The binder covers a surface of a Bacillus cupin type-2 domain-containing protein that consists mostly of β-strands. In the starting model, a binder strand pairs with the strand at the target's N-terminus, while two binder helices lie across a neighbouring, largely hydrophobic face. All structures here are computed, and every effect comes from comparing predicted interfaces, not from measurement.

Target sequence: MELMIANIPGNGGEMLFHKHRNEQIGICISGGYDMTIEGFTEKMEFGTTYFCDPKEDHGAINPKPEASKSINLFFPPRYNRLKPKAPKVKK

Starting binder: MSKEFEIEFRQIITEEELAKLTEEDIESLSPEVQEIAKRVEKLMKRKGYSPEQIKLALKLGFLVAQQ

This is the structural model for those sequences.
């Protein structure tokens, strides 16, 4: 599986509508955003979780002033955009 | 200045990499992460993934996001 951390900027930051063959789980962990999947929109807030089936069209917009952060899991990995990351992140 | 989302982190996680996380690391998950893991577990029953793999991936995701 692939783990991906996304940041959606505040004040109208967006994830453009797209689809892929990968199954996806998204979990909002900071801020909030409006997620639209196949024309149905849900407000994401801390802990809100969605599932995208293969090739479901999905996009998001963050209307809040603060940035939003999400955990995303892909099954299988999206190899066409992968690059290596350190297993641990230190500040 | 772009208003499009940014990828802050991504990694392929294998079952071997998940197995390297100790059971103590899993049990130390915060109550909020455990609650999210329960929601994800319900969704994943339909997809055949093990609840433990999901809990470990969420733990790693939260640790990375807090850094």
């Amino acid at each position: 599986m692939e783990l991906m951390i996304a940041n959606i900027p505040g004040n109208g930051g967006e994830m453009l509508f797209h689809k892929h063959r990968n199954e996806q789980i998204g979990i909002c962990i900071s801020g909030g955003y409006d997620m639209t999947i196949e024309g149905f929109t849900e407000k994401m807030e801390f802990g809100t979780t969605y599932f995208c089936d293969p090739k479901e069209d999905h996009g998001a917009i963050n209307p809040k002033p603060e940035a939003s952060k999400s955990i995303n899991l892909f099954f299988p990995p999206r190899y066409n955009r992968l690059k290596p990351k350190a297993p641990k992140v230190k500040k | 200045m772009s208003k499009e989302f940014e990828i802050e982190f991504r990694q392929i996680i294998t079952e071997e990499e998940l197995a390297k996380l100790t059971e103590e690391d899993i049990e130390s998950l915060s109550p909020e992460v455990q609650e999210i893991a329960k929601r994800v577990e319900k969704l994943m029953k339909r997809k055949g993934y093990s609840p433990e793999q999901i809990k470990l991936a969420l733990k790693l995701g939260f640790l990375v996001a807090q850094q």

Substitutions always refer to the binder. Each variant is made from, and compared with, the parent sequence, meaning the best design up to that point.

## Variant 1: N-terminal loop and fourth helix

The M1S/K3E/F5Y/I54V form is predicted to grip the target more tightly, and becomes the parent sequence. Y5 keeps the phenylalanine's contacts with target I8 and M15 and also reaches A6. Residue 3 trades a hydrogen bond to the backbone of target N11 for contact with P9. S1 only grazes the target, and V54 makes no stable contact. No single substitution can be credited.

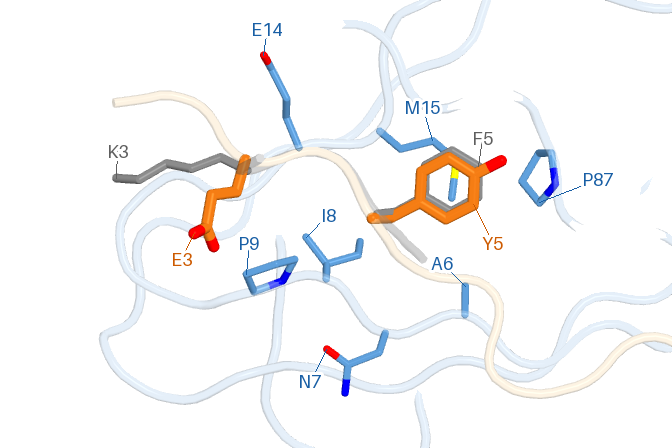
F5Y and K3E near target A6, I8, P9, E14 and M15, with old side chains gray, new ones orange and target residues blue. Only one of the repeated predictions is pictured each time, with dashes for its possible hydrogen bonds; the text counts only contacts that most of the models share.

## Variant 2: loops, strand and third helix

I would call E3I/Q11V/I13F/K47M a large loss for predicted binding. The model cannot place this binder reliably, so its contacts are unknown. In the parent, residues 3, 11 and 13 pair with the target backbone, and K47 forms a salt bridge with target E23 that methionine cannot make. Any of the changes could be responsible.

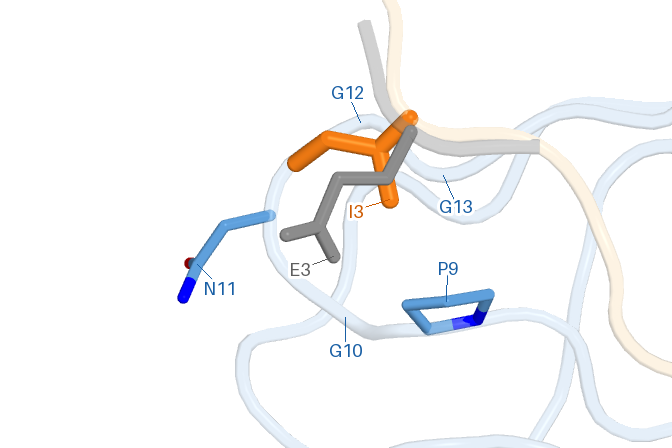
E3I beside target P9, G10, N11, G12 and G13.

## Variant 3: position 49

All told, the Y49K variant is expected to bind more strongly, and it is carried forward. In the loop after the third helix, the tyrosine rests against target F75, whereas the lysine forms a salt bridge with target E23. Binder V54 now touches F75 instead. Charge complementarity is the likely source of the gain.

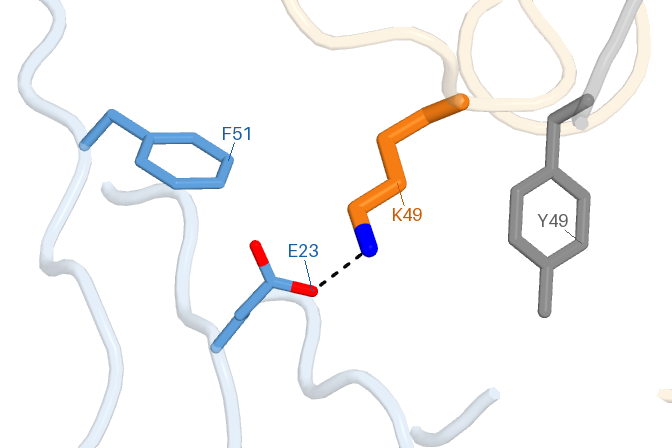
Y49K near target E23 and F51, with the old binder superimposed on the new pose.

## Variant 4: along the strand

According to the prediction, E6L/I7V/E8Q/I12V binds worse than the parent sequence. Backbone pairing survives, but Q8 lacks the glutamate's salt bridge with target K69 and hydrogen bond to N7. The shorter V12 keeps target P77 and loses Y79, while V7 still meets M4. These effects cannot be separated.

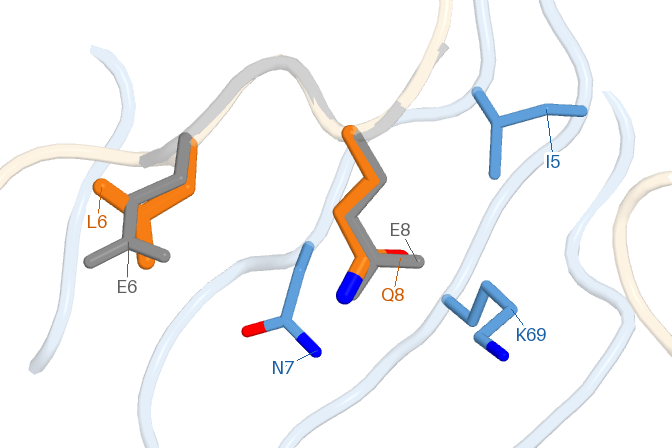
E8Q and E6L near target I5, N7 and K69.

## Variant 5: positions 4, 8, 17 and 38

For E4N/E8Q/E17V/K38D, the computed consequence for complex formation is a gain, and this becomes the parent sequence. N4 gives up contact with target L16 and hydrogen-bonds to the backbone of target E14, replacing binder E3 there. V17 and D38 lie away from the interface. Q8 again loses the salt bridge with target K69, so that pair is evidently not essential.

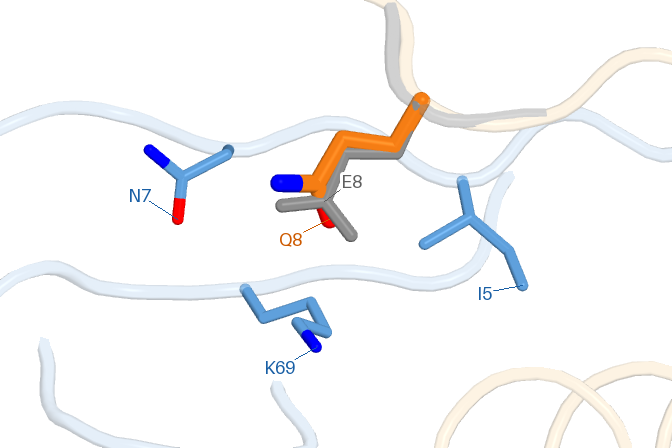
E8Q beside target I5, N7 and K69.

## Variant 6: position 12

The I12P form is modelled as gripping the target less tightly. At the end of the binder strand, isoleucine lies against target E2 and P77, but proline only brushes M1, E2 and Y79. Lost side-chain packing probably contributes, and proline's restricted backbone is generally ill suited to a strand.

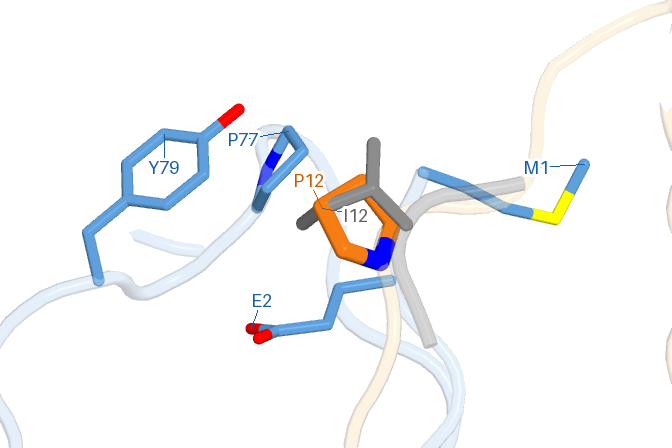
I12P among target M1, E2, P77 and Y79.

## Variant 7: strand and C-terminal helices

I would count I7V/E32T/V64F/A65L as a loss for predicted binding. L65 makes fuller contact than alanine, with target I5, I29, K69 and I71, while F64 and T32 keep their predecessors' partners. However, V7 no longer reaches target R81, and binder F62 loses target F46. Added hydrophobic contact in one place does not ensure a better interface.

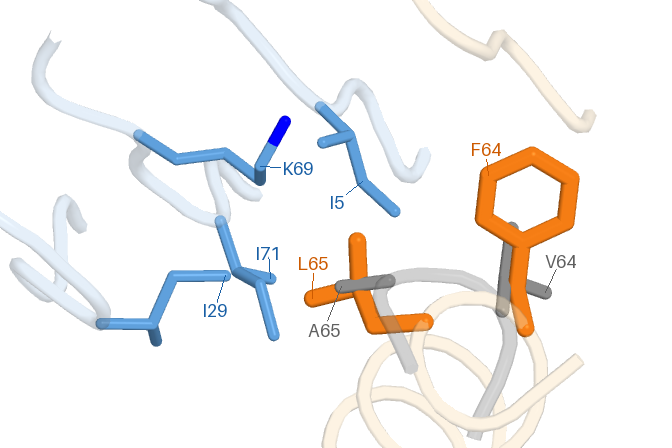
A65L and V64F near target I5, I29, K69 and I71.

## Variant 8: position 5

On balance, the Y5F variant is predicted to bind much like the parent sequence, which is retained. Either ring sits against target I8 and M15, so the hydroxyl appears dispensable. This also suggests that F5Y alone does not account for the gain in variant 1.

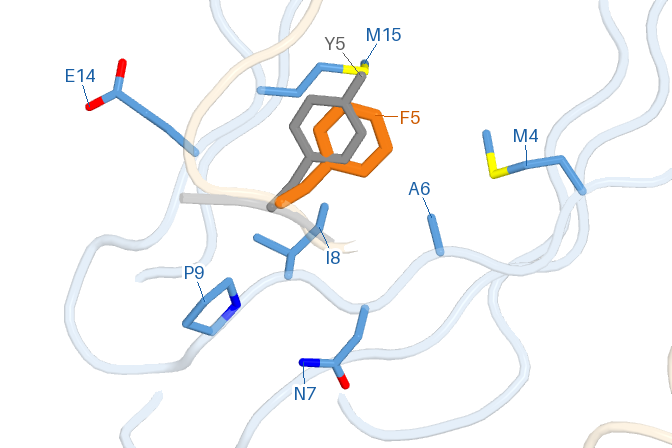
Y5F near target A6, I8, E14 and M15.

## Variant 9: loops and position 65

In the prediction, S2A/N4S/I13V/A65D binds about as well as the parent sequence, and it is not adopted. D65 gains a salt bridge with target K69. S4 keeps backbone pairing with target E14 but loses the asparagine's additional hydrogen bond, V13 retains target M1 and L3, and A2 makes only glancing contact. The changes may be individually small or may cancel.

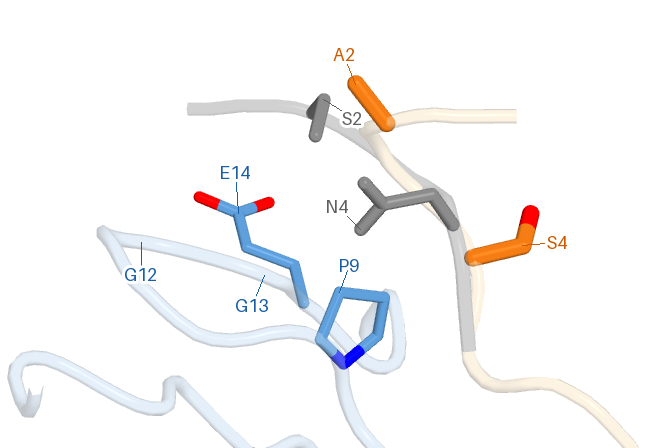
N4S and S2A beside target P9, G12, G13 and E14.

## Variant 10: position 32

The computed consequence of E32F for complex formation is a loss. This third-helix residue touches target F46 before and after substitution, so the contacts do not explain the result. Placing an aromatic ring beside another is not automatically favourable.

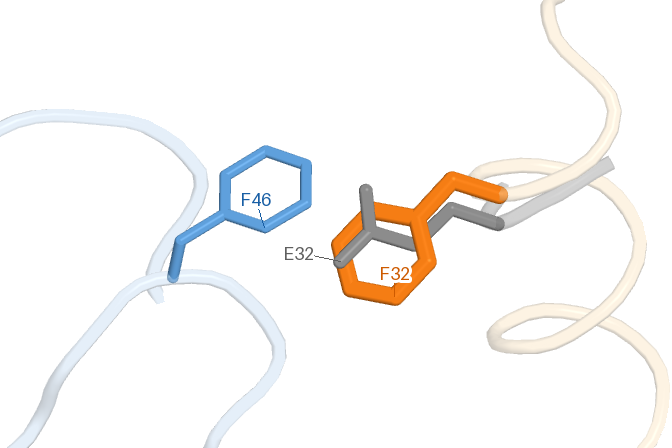
E32F beside target F46.

## Variant 11: positions 4, 19, 53 and 55

The N4G/A19E/Q53D/K55R form is expected to hold the target less tightly. G4 loses the hydrogen bonds to target E14, while E19 and R55 make no stable contact and D53 only skims target M1. A more flexible, less anchored N-terminal loop is a plausible cause, although N4G is not tested alone.

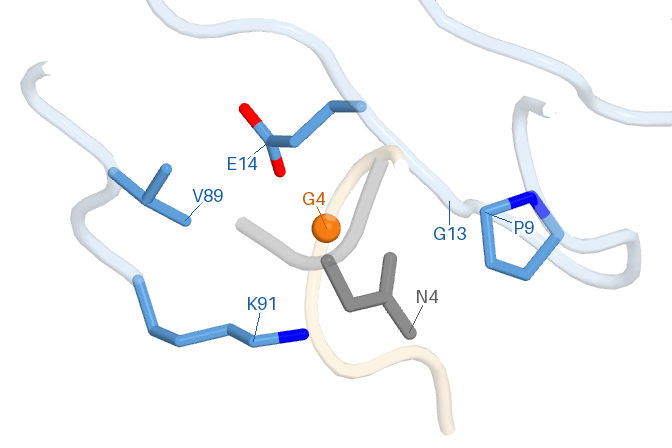
N4G near target P9, G13 and E14.

## Variant 12: strand and position 58

I would call E6R/F9S/R10W/L58T a large loss for predicted binding. The binder adopts a different pose in which the strand slips: residue 9 pairs with target N7 instead of I5. S9 loses the phenylalanine's packing against target L3 and I5, T58 leaves I27 and I71, and W10 lacks the salt bridge with E2. Removing hydrophobic anchors from both strand and helix may underlie the shift.

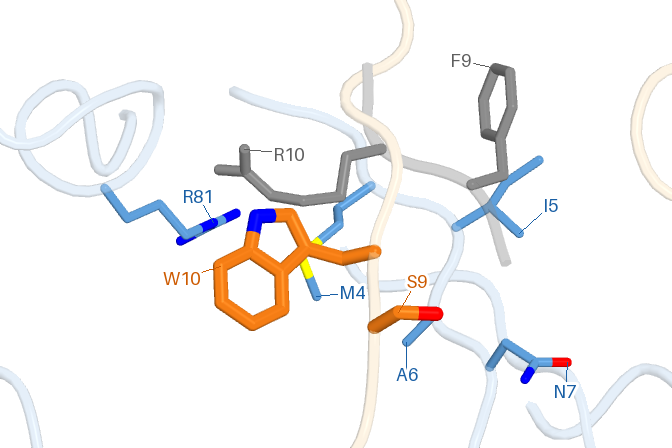
R10W and F9S near target M4, I5, N7 and R81, with the old binder superimposed on the new pose.

## Variant 13: position 36

All told, I36V makes little difference to modelled binding, and the parent sequence stays. Valine, also β-branched, still covers target F46 and G47 from the third helix. The salt bridge between binder K47 and target D53 disappears, as in variants 8 and 9, suggesting that it contributes little.

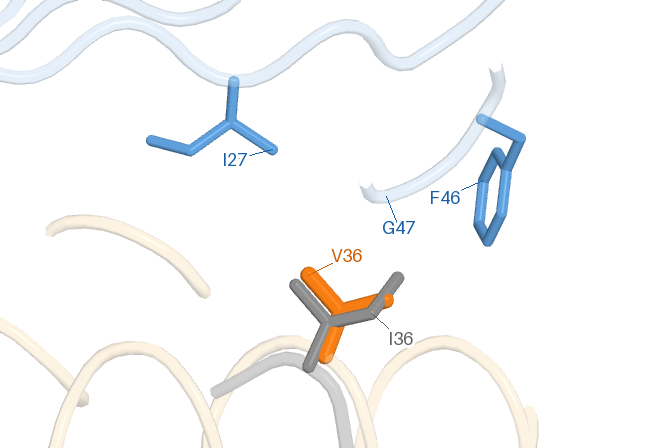
I36V near target I27, F46 and G47.

## Variant 14: strand and third helix

According to the prediction, E6D/R10Y/M44E/K47R binds worse than the parent sequence. Y10 touches target L82 but forfeits the arginine's salt bridge with E2 and hydrogen bond to the R78 backbone. E44 brings a charge near hydrophobic target I25 and F51 and scarcely contacts them. Either could be costly, whereas D6 and R47 preserve the existing interactions.

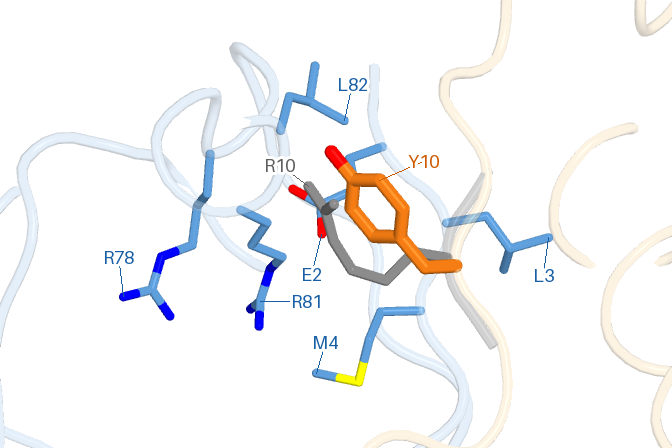
R10Y near target E2, R78, R81 and L82.

## Variant 15: positions 3, 6, 9 and 32

For E3D/E6Y/F9E/E32D, the computed effect on complex formation is a loss. D3 adds a hydrogen bond to the backbone of target L16, Y6 reaches P87, and D32 still touches F46. E9, however, loses target L3, as does binder L60. A carboxylate in this hydrophobic cluster is a likely, though unisolated, cause.

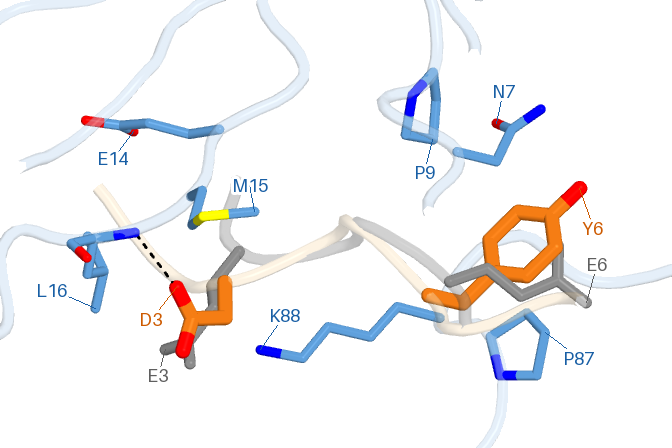
E3D and E6Y near target N7, L16 and P87.

## Variant 16: positions 44 and 64

The M44G/V64W form is predicted to grip the target more tightly, and is adopted. G44 gives up most of the methionine's contact with target I25 and F51, but binder V40 and L43 now meet I25, perhaps because the helix can settle closer. W64 presents a larger surface to target I5, and binder Q8 gains a hydrogen bond to target K69. Neither substitution is isolated, and an aromatic residue at 64 also appears in the unsuccessful variant 7.

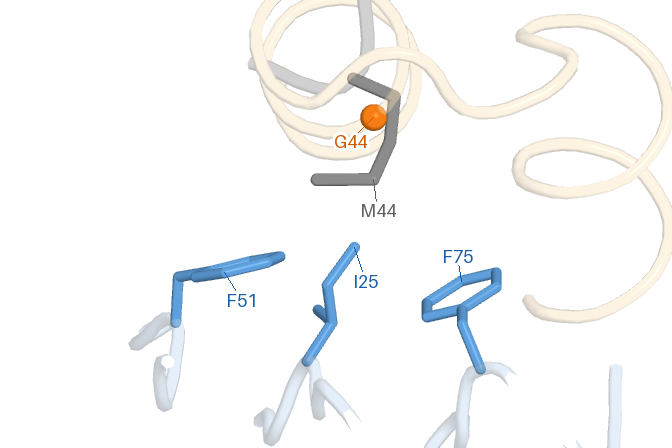
M44G near target I25, F51 and F75.

## What the target asks of a binder

Variant 16 is the best design overall, with a confidently modelled interface and much better predicted binding than the start. It combines the substitutions of variants 1, 3, 5 and 16.

Final binder: SSENYEIQFRQIITEEVLAKLTEEDIESLSPEVQEIADRVEKLGKRKGKSPEQVKLALKLGFLWAQQ

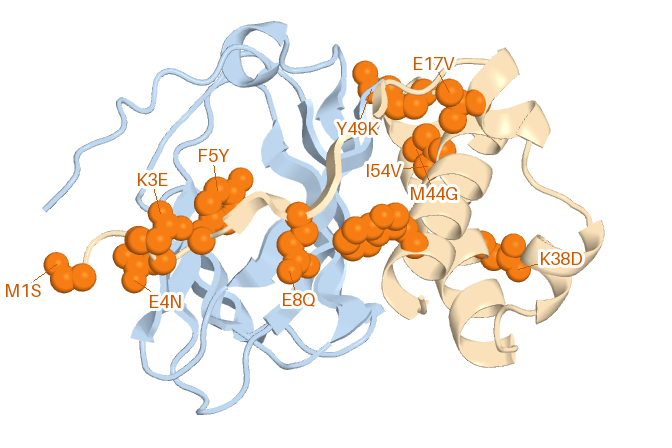
The final complex, with the target pale blue, the binder pale orange and side chains that differ from the start shown as orange spheres.

The predictions favour a binder strand paired in register with target M1 to N7. It is supported by an aromatic ring at binder position 5 against target I8 and M15, by F9 against target L3 and I5, and by isoleucines at 7 and 12. Arginine is the safest choice at 10, although its replacements are tested only in combination.

On the helical side, they favour hydrophobic binder residues at 36, 40, 43, 58 and 62 over target I25, I27, I29, F46, F51 and I71, with valine or isoleucine serving at 36. Glycine at 44 and tryptophan at 64 are favoured as a pair. Lysine at 49, opposite target E23, is the only gain traced to a single substitution, while salt bridges to target K69 and D53 appear optional.

The predictions argue directly against proline at 12 and phenylalanine at 32. More tentatively, they disfavour glycine at 4, acidic residues at 9 or 44, and small polar residues in place of the F9 and L58 anchors.